# Fitting a nanobody to a patch of rings and charges

The site on this minor capsid protein poses a mixed chemical problem. Aromatic rings, which tend to favor burial, sit directly beside glutamates, lysines and arginines, which are costly to take out of water. A binder has to cover the rings while leaving the charges either solvated or paired.

The target sequence is: MWNKEITLIKKAINGTDDLGQPIIRLSKRKVLATEKSVTNSMLFYGAQFGYKPVFVVLIRWFEYEKESFLECDDVKYVIRRAFKSEKDDFIELQCEELIGDNFEL

The binder is a nanobody, and it starts as: ELQLVESGGGLVQAGGSLTVSCAASGFTLSGYATGWSRQAPGKERELVAAINVYGKTLYADTVKGRFTISRDNAKNTLYLQMNSLKPEDTAMYYCAKRPPLYPYSPAYWGQGTQVTVSG

Co-folded model of the target and the binder:
């Protein structure tokens, strides 16, 4: 299996500030992944739900902790779909490039 | 403030059973892969069992069929039920957040609980 490094990114709440508002922290960790091509069925699925996948990776299902973002080769992505087939131990993360500046990494 | 506190270790005869527990604070167990590793004197720490955020379990070949990992989300507590214990199971048992399954899995460890199997 071809190895590619990605960074999985999850927002976590670390208490509250002096004003009672949540303190947001980003939790990051590297995992090994396999990049795969975006298929026509992924594009059709994404169009139905209002996104266009441009980056698709497989990781071991055991490693996925339901993160919403990832970074690969200095490009930031939002994970729009995490698809698990019953036939293997991988989960497919279908990603759109992160647009905007609200999730600085 | 993140803590993992293991308990329930002790001395047990070969063929017996024992359950060890790990109480977590400072994070929610069900949000992370968690698990148990063990270390016998003079040996490297080895993975025993793990459970992911979907409830999928993995076991070392040496314990399959004898050990069961589970968690209680209401108590934020991880368990390892150990049946048909053998002297080779004697080790310090450690609870971990993100136990080392793969190259980039830095673990956070508890202090351990000793399990000693005689006979």
């Amino acid at each position: 299996m071809w190895n590619k490094e990605i960074t999985l990114i999850k927002k976590a709440i670390n208490g509250t500030d002096d004003l009672g508002q949540p303190i947001i922290r980003l939790s990051k960790r590297k995992v090994l992944a396999t990049e795969k091509s975006v298929t026509n069925s992924m594009l059709f699925y994404g169009a139905q739900f209002g996104y266009k996948p441009v980056f698709v990776v497989l990781i071991r299902w055991f490693e996925y902790e339901k993160e919403s973002f990832l970074e690969c080769d200095d490009v930031k992505y939002v994970i729009r779909r995490a698809f698990k087939s019953e036939k293997d131990d991988f989960i497919e993360l279908q990603c759109e490039e992160l647009i905007g500046d609200n999730f600085e990494l | 403030e993140l803590q993992l506190v293991e308990s329930g270790g002790g001395l047990v005869q070969a063929g017996g059973s024992l359950t060890v527990s790990c109480a977590a604070s400072g994070f929610t167990l069900s949000g992370y892969a968690t698990g148990w590793s063990r270390q016998a004197p003079g040996k490297e720490r080895e993975l025993v069992a793990a459970i992911n955020v979907y409830g999928k379990t993995l076991y070392a070949d040496t314990v399959k069929g004898r050990f069961t990992i589970s968690r209680d989300n209401a108590k934020n507590t991880l368990y390892l039920q150990m049946n048909s214990l053998k002297p080779e199971d004697t080790a310090m048992y450690y609870c971990a957040k993100r136990p080392p399954l793969y190259p980039y899995s830095p673990a956070y460890w508890g202090q351990g609980t000793q399990v000693t199997v005689s006979g």

All the structures and binding outcomes here come from computation, with nothing measured. Residues are numbered sequentially along each chain, without an antibody numbering scheme. Each step makes one substitution in the nanobody's binding loops, or CDRs, and compares the result with the working design, the best version so far.

## The CDR3 tyrosines and position 56 of CDR2

Which way does Tyr102→Trp shift affinity? Downward, the prediction says. In CDR3, Tyr102 rests against the target's Arg60 and Glu63. With tryptophan there is no reliable model of the complex, so poor fit of the larger ring is only a guess, and tyrosine stays.

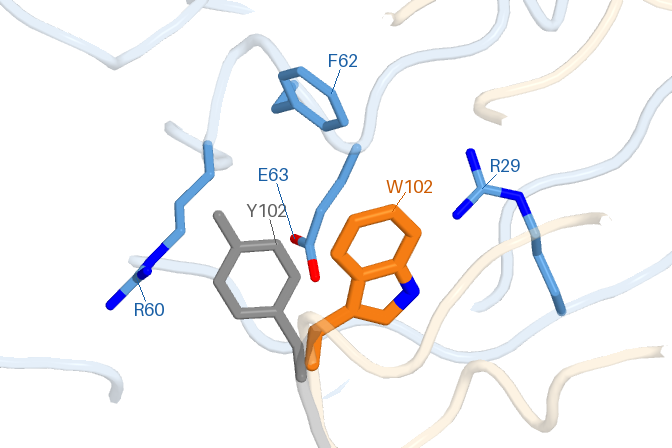
Tyr102→Trp, with the old side chain in gray, the new one in orange, and target residues Arg29, Arg60, Phe62 and Glu63 in blue. Dashes in these pictures mark polar contacts in a single prediction; a bond that most other predictions lack is treated as absent in the text.

Would the nanobody bind better or worse after Lys56→Gly? Better, as modelled, and Gly56 enters the working design. The CDR2 lysine lies against the target's Trp61 and Phe62, which glycine hardly reaches. Elsewhere, binder Tyr54 gains contact with target Ile91, while binder Gly31 loses a backbone hydrogen bond to target Lys10. Removing the side chain may let the loop settle more comfortably.

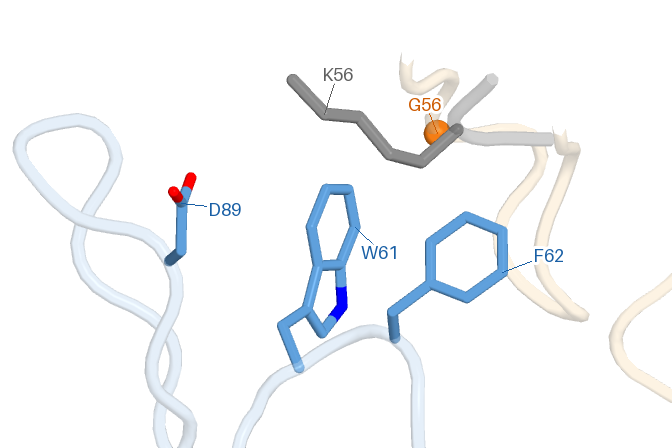
Lys56→Gly beside target residues Trp61, Phe62 and Asp89.

Is there any binding benefit from Tyr102→Glu? None: it is a large predicted liability. Tyrosine's contacts with target Arg60 and Glu63 give way to a complex too uncertain to interpret. Losing the ring and bringing a negative charge near that glutamate are both plausible costs.

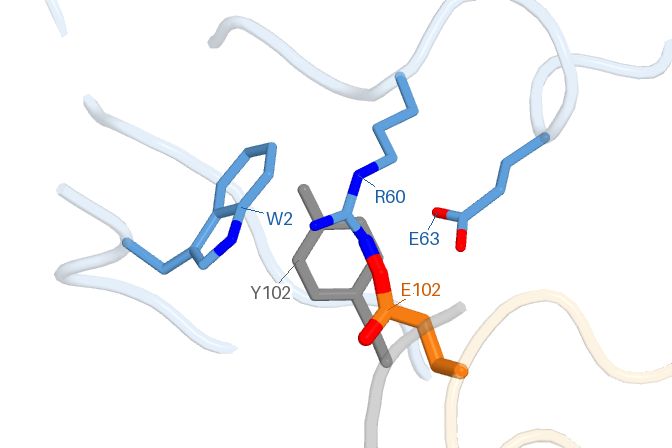
Tyr102→Glu with target residues Trp2, Arg60 and Glu63.

Does Tyr104→His improve, impair or maintain binding? It is expected to impair it. This CDR3 tyrosine hydrogen-bonds to the target's Glu5 and lies across its Lys30, Val31 and Leu32. Histidine only grazes that lysine, and the return of the bond between binder Gly31 and target Lys10 apparently does not compensate.

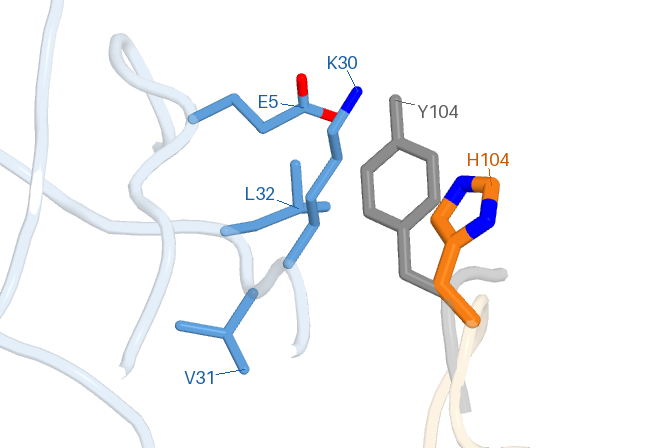
Tyr104→His beside target residues Glu5, Lys30, Val31 and Leu32.

## Along the target's helix and neighboring strands

Is the Ala33→Thr variant at least as good as the working design? Yes, it surpasses it in predicted binding and is carried forward. Alanine, in CDR1, makes a backbone hydrogen bond to the target's Glu65. Threonine keeps this and adds a hydrogen bond to the backbone of target Phe62, which probably anchors the loop more firmly to the helix.

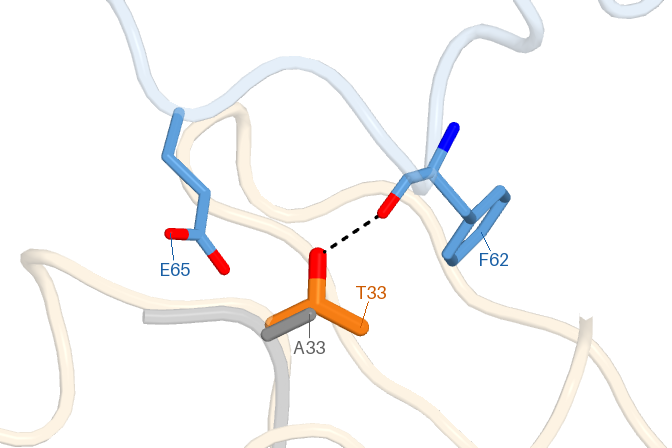
Ala33→Thr with target residues Phe62 and Glu65.

In which direction does Gly56→Thr move affinity? Sharply downward, by the computation. Threonine presses against target Trp61 and Phe62, which glycine only brushes, but binder Tyr54 loses target Ile91. A branched side chain may push the loop out of position, so extra contact need not be a gain.

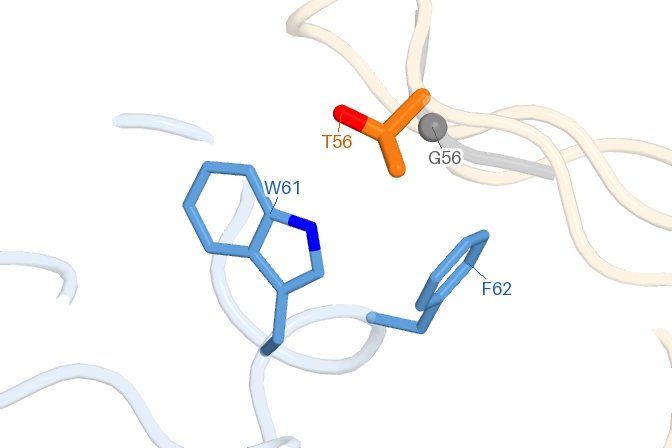
Gly56→Thr beside target residues Trp61 and Phe62.

Is binding better or worse after Gly56→Asp? Worse, in the prediction, so glycine remains. Aspartate turns a glancing contact with target Trp61 into packing and a hydrogen bond, yet binder Tyr54 loses both Tyr64 and Ile91 of the target. Again, a side chain at 56 seems to come at the expense of its neighbor.

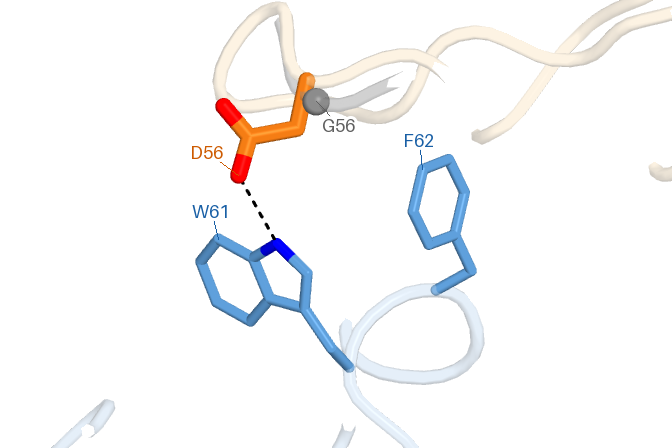
Gly56→Asp beside target residues Trp61 and Phe62.

Does Tyr104→Ser bring any benefit? Neither benefit nor harm is predicted, and the working design keeps tyrosine. Serine gives up the hydrogen bond to target Glu5 and the packing along target Lys30, Val31 and Leu32, and bonds to target Glu63 instead. Binder Tyr102 also loses contact with target Phe62. The new bond may offset these losses, which would explain why serine fares better than histidine.

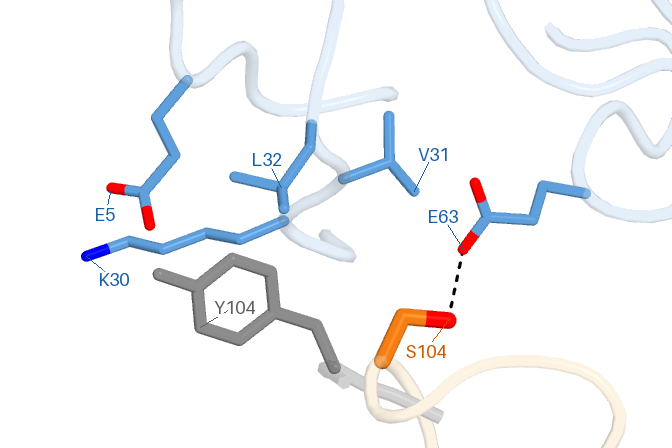
Tyr104→Ser with target residues Glu5, Lys30, Val31, Leu32 and Glu63.

## Around the target's Phe62

Should Asn52→Tyr improve, impair or maintain binding? It is predicted to impair it severely. Asn52 of CDR2 sits against the target's Phe62, and with tyrosine in its place the nanobody cannot be positioned with any certainty. There may simply be no room for a ring.

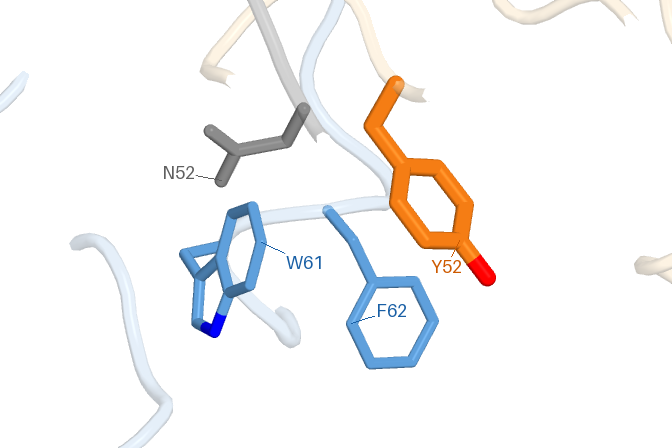
Asn52→Tyr beside target residues Trp61 and Phe62.

Does Asn52→Trp clear the bar set by the working design? No, its computed binding falls far short. Asparagine's contact with target Phe62 again gives way to a model with no dependable arrangement. Two large aromatics faring alike suggest a tight space, although neither offers contacts to confirm it.

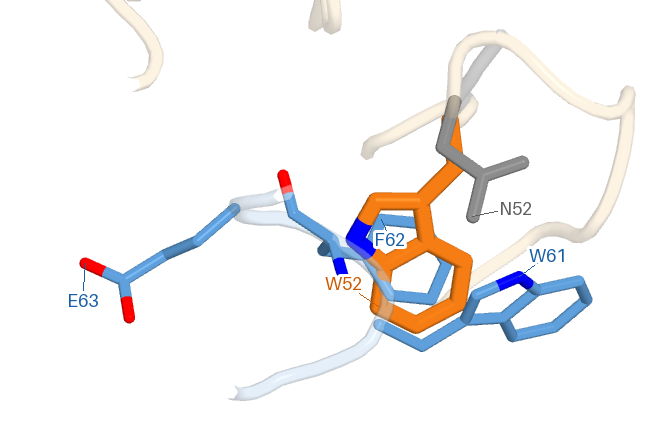
Asn52→Trp, laid onto the earlier design's pose, with target residues Trp61, Phe62 and Glu63.

Where does Tyr102→Asp send affinity? Steeply down, as modelled. Tyrosine at this point spans the target's Arg60, Phe62 and Glu63, whereas aspartate keeps only the last, placing two negative charges together. Lost packing and repulsion probably outweigh a new backbone hydrogen bond from binder Leu101 to target Arg60.

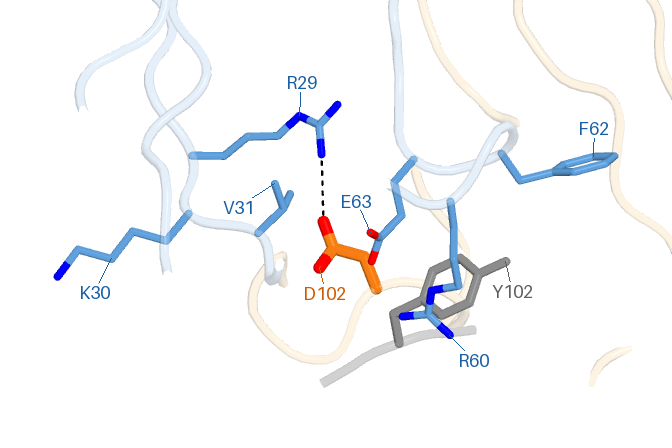
Tyr102→Asp among target residues including Arg60, Phe62 and Glu63.

Would the nanobody bind more tightly or more weakly after Thr33→Ile? More tightly, according to the prediction, and Ile33 joins Gly56 in the working design. Isoleucine forfeits threonine's hydrogen bond to the backbone of target Phe62, but keeps the backbone bond to target Glu65 and packs against the target's Phe62, Glu63 and Glu65. Even glutamate has a short hydrocarbon stem, and covering such surfaces along with the ring appears to be worth more than the lost bond.

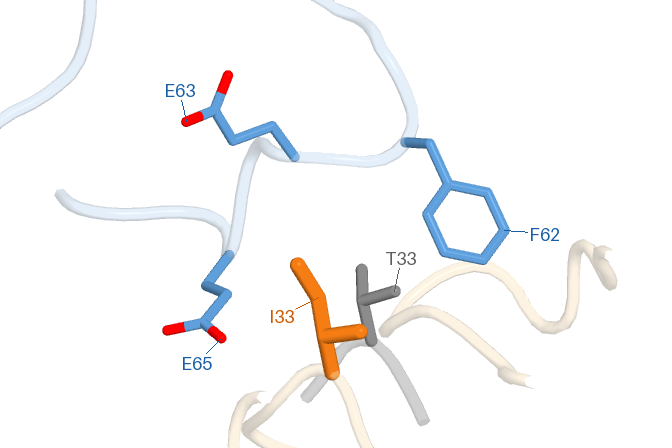
Thr33→Ile with target residues Phe62, Glu63 and Glu65.

## The flanks of the helix

Is anything gained from Tyr102→Asn? No, it is a predicted liability. Asparagine touches and hydrogen-bonds to target Glu63 but lacks tyrosine's reach to target Arg60 and Phe62. Binder Arg98 picks up a hydrogen bond to target Ser27 and packing against target Arg29. The penalty is milder than aspartate's, consistent with losing the ring while avoiding repulsion.

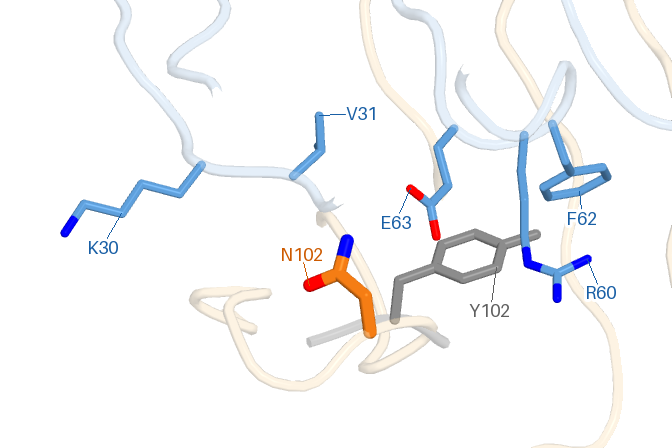
Tyr102→Asn among target residues including Arg60, Phe62 and Glu63.

Does Pro103→Leu strengthen, weaken or preserve binding? It is expected to weaken it. Proline, in CDR3, nestles against the target's Leu32, which the larger leucine scarcely meets. Proline's rigid backbone may also help to hold the tyrosines on either side in place.

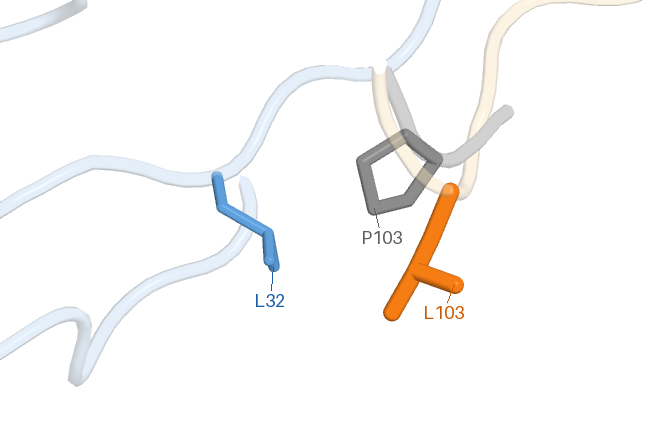
Pro103→Leu beside target residue Leu32.

Can the Tyr54→Ile variant match the working design? No, predicted binding falls short by a wide margin. The CDR2 tyrosine bridges the target's Trp61, Tyr64 and Lys66, and isoleucine retains only the tryptophan. Hydrophobicity alone seems insufficient where a long, flat side chain can reach from the helix to the following loop.

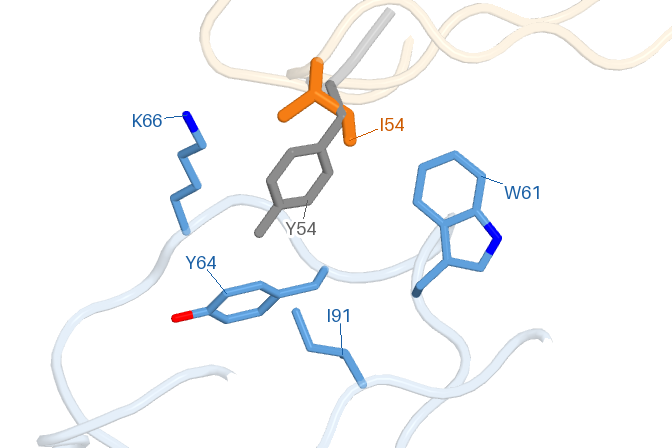
Tyr54→Ile with target residues Trp61, Tyr64, Lys66 and Ile91.

Which way does affinity move with Tyr102→Arg? It is predicted to drop, so tyrosine is retained. Arginine forms a salt bridge with target Glu63 and touches target Leu32, but loses the ring's packing on target Arg60 and Phe62 and brings its charge near that arginine. Binder Arg98 gains a hydrogen bond to target Ser27, while binder Pro103 and Tyr104 lose target Leu32 and Glu5, respectively. The salt bridge apparently cannot pay for this disturbance.

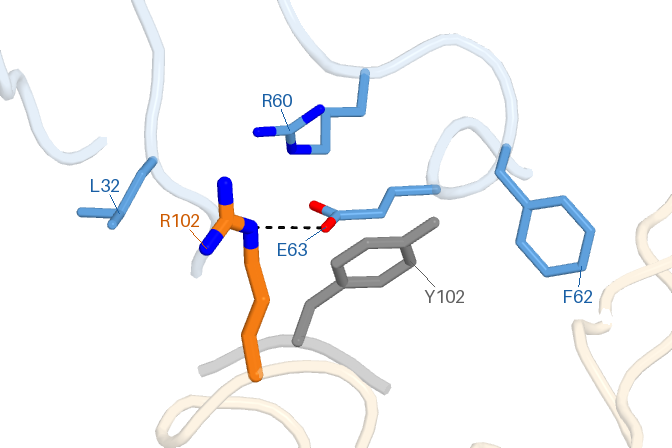
Tyr102→Arg with target residues Leu32, Arg60, Phe62 and Glu63.

## The whole interface

The best design overall carries Lys56→Gly and Ala33→Ile, the latter by way of threonine. Its predicted binding is far better than the start's, and its interface is modelled with confidence.

Its sequence is: ELQLVESGGGLVQAGGSLTVSCAASGFTLSGYITGWSRQAPGKERELVAAINVYGGTLYADTVKGRFTISRDNAKNTLYLQMNSLKPEDTAMYYCAKRPPLYPYSPAYWGQGTQVTVSG

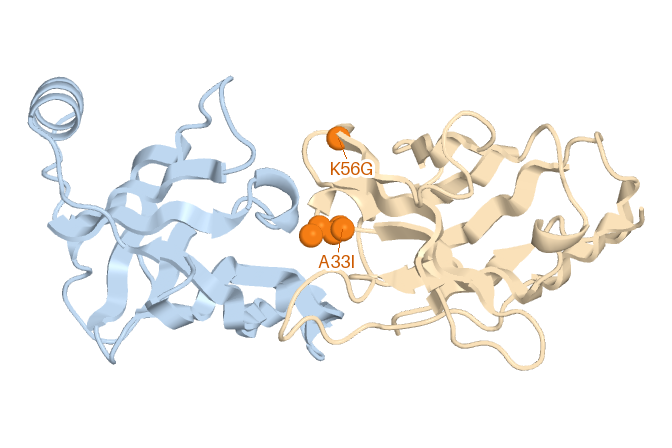
The final complex, with the target in pale blue, the binder in pale orange, and side chains that differ from the start as orange spheres.

The predictions favor a binder that closely surrounds the target's Phe62. At binder position 33, that means a branched hydrophobic side chain, with isoleucine ahead of threonine and threonine ahead of alanine. At 52, compact asparagine is strongly preferred to large rings. At 102, tyrosine beats every replacement tried, and acids, which would sit near target Glu63, are the ones most to avoid.

On the flanks, the predictions favor binder Tyr54 for its reach across target Trp61, Tyr64 and Lys66, glycine over lysine, threonine or aspartate at binder position 56, and proline at 103 against target Leu32. Binder position 104 accepts tyrosine or serine, each with a hydrogen bond partner, more readily than histidine. Across this site, the predictions argue against adding a hydrogen bond or salt bridge at the cost of the packing made by binder Tyr54 or Tyr102.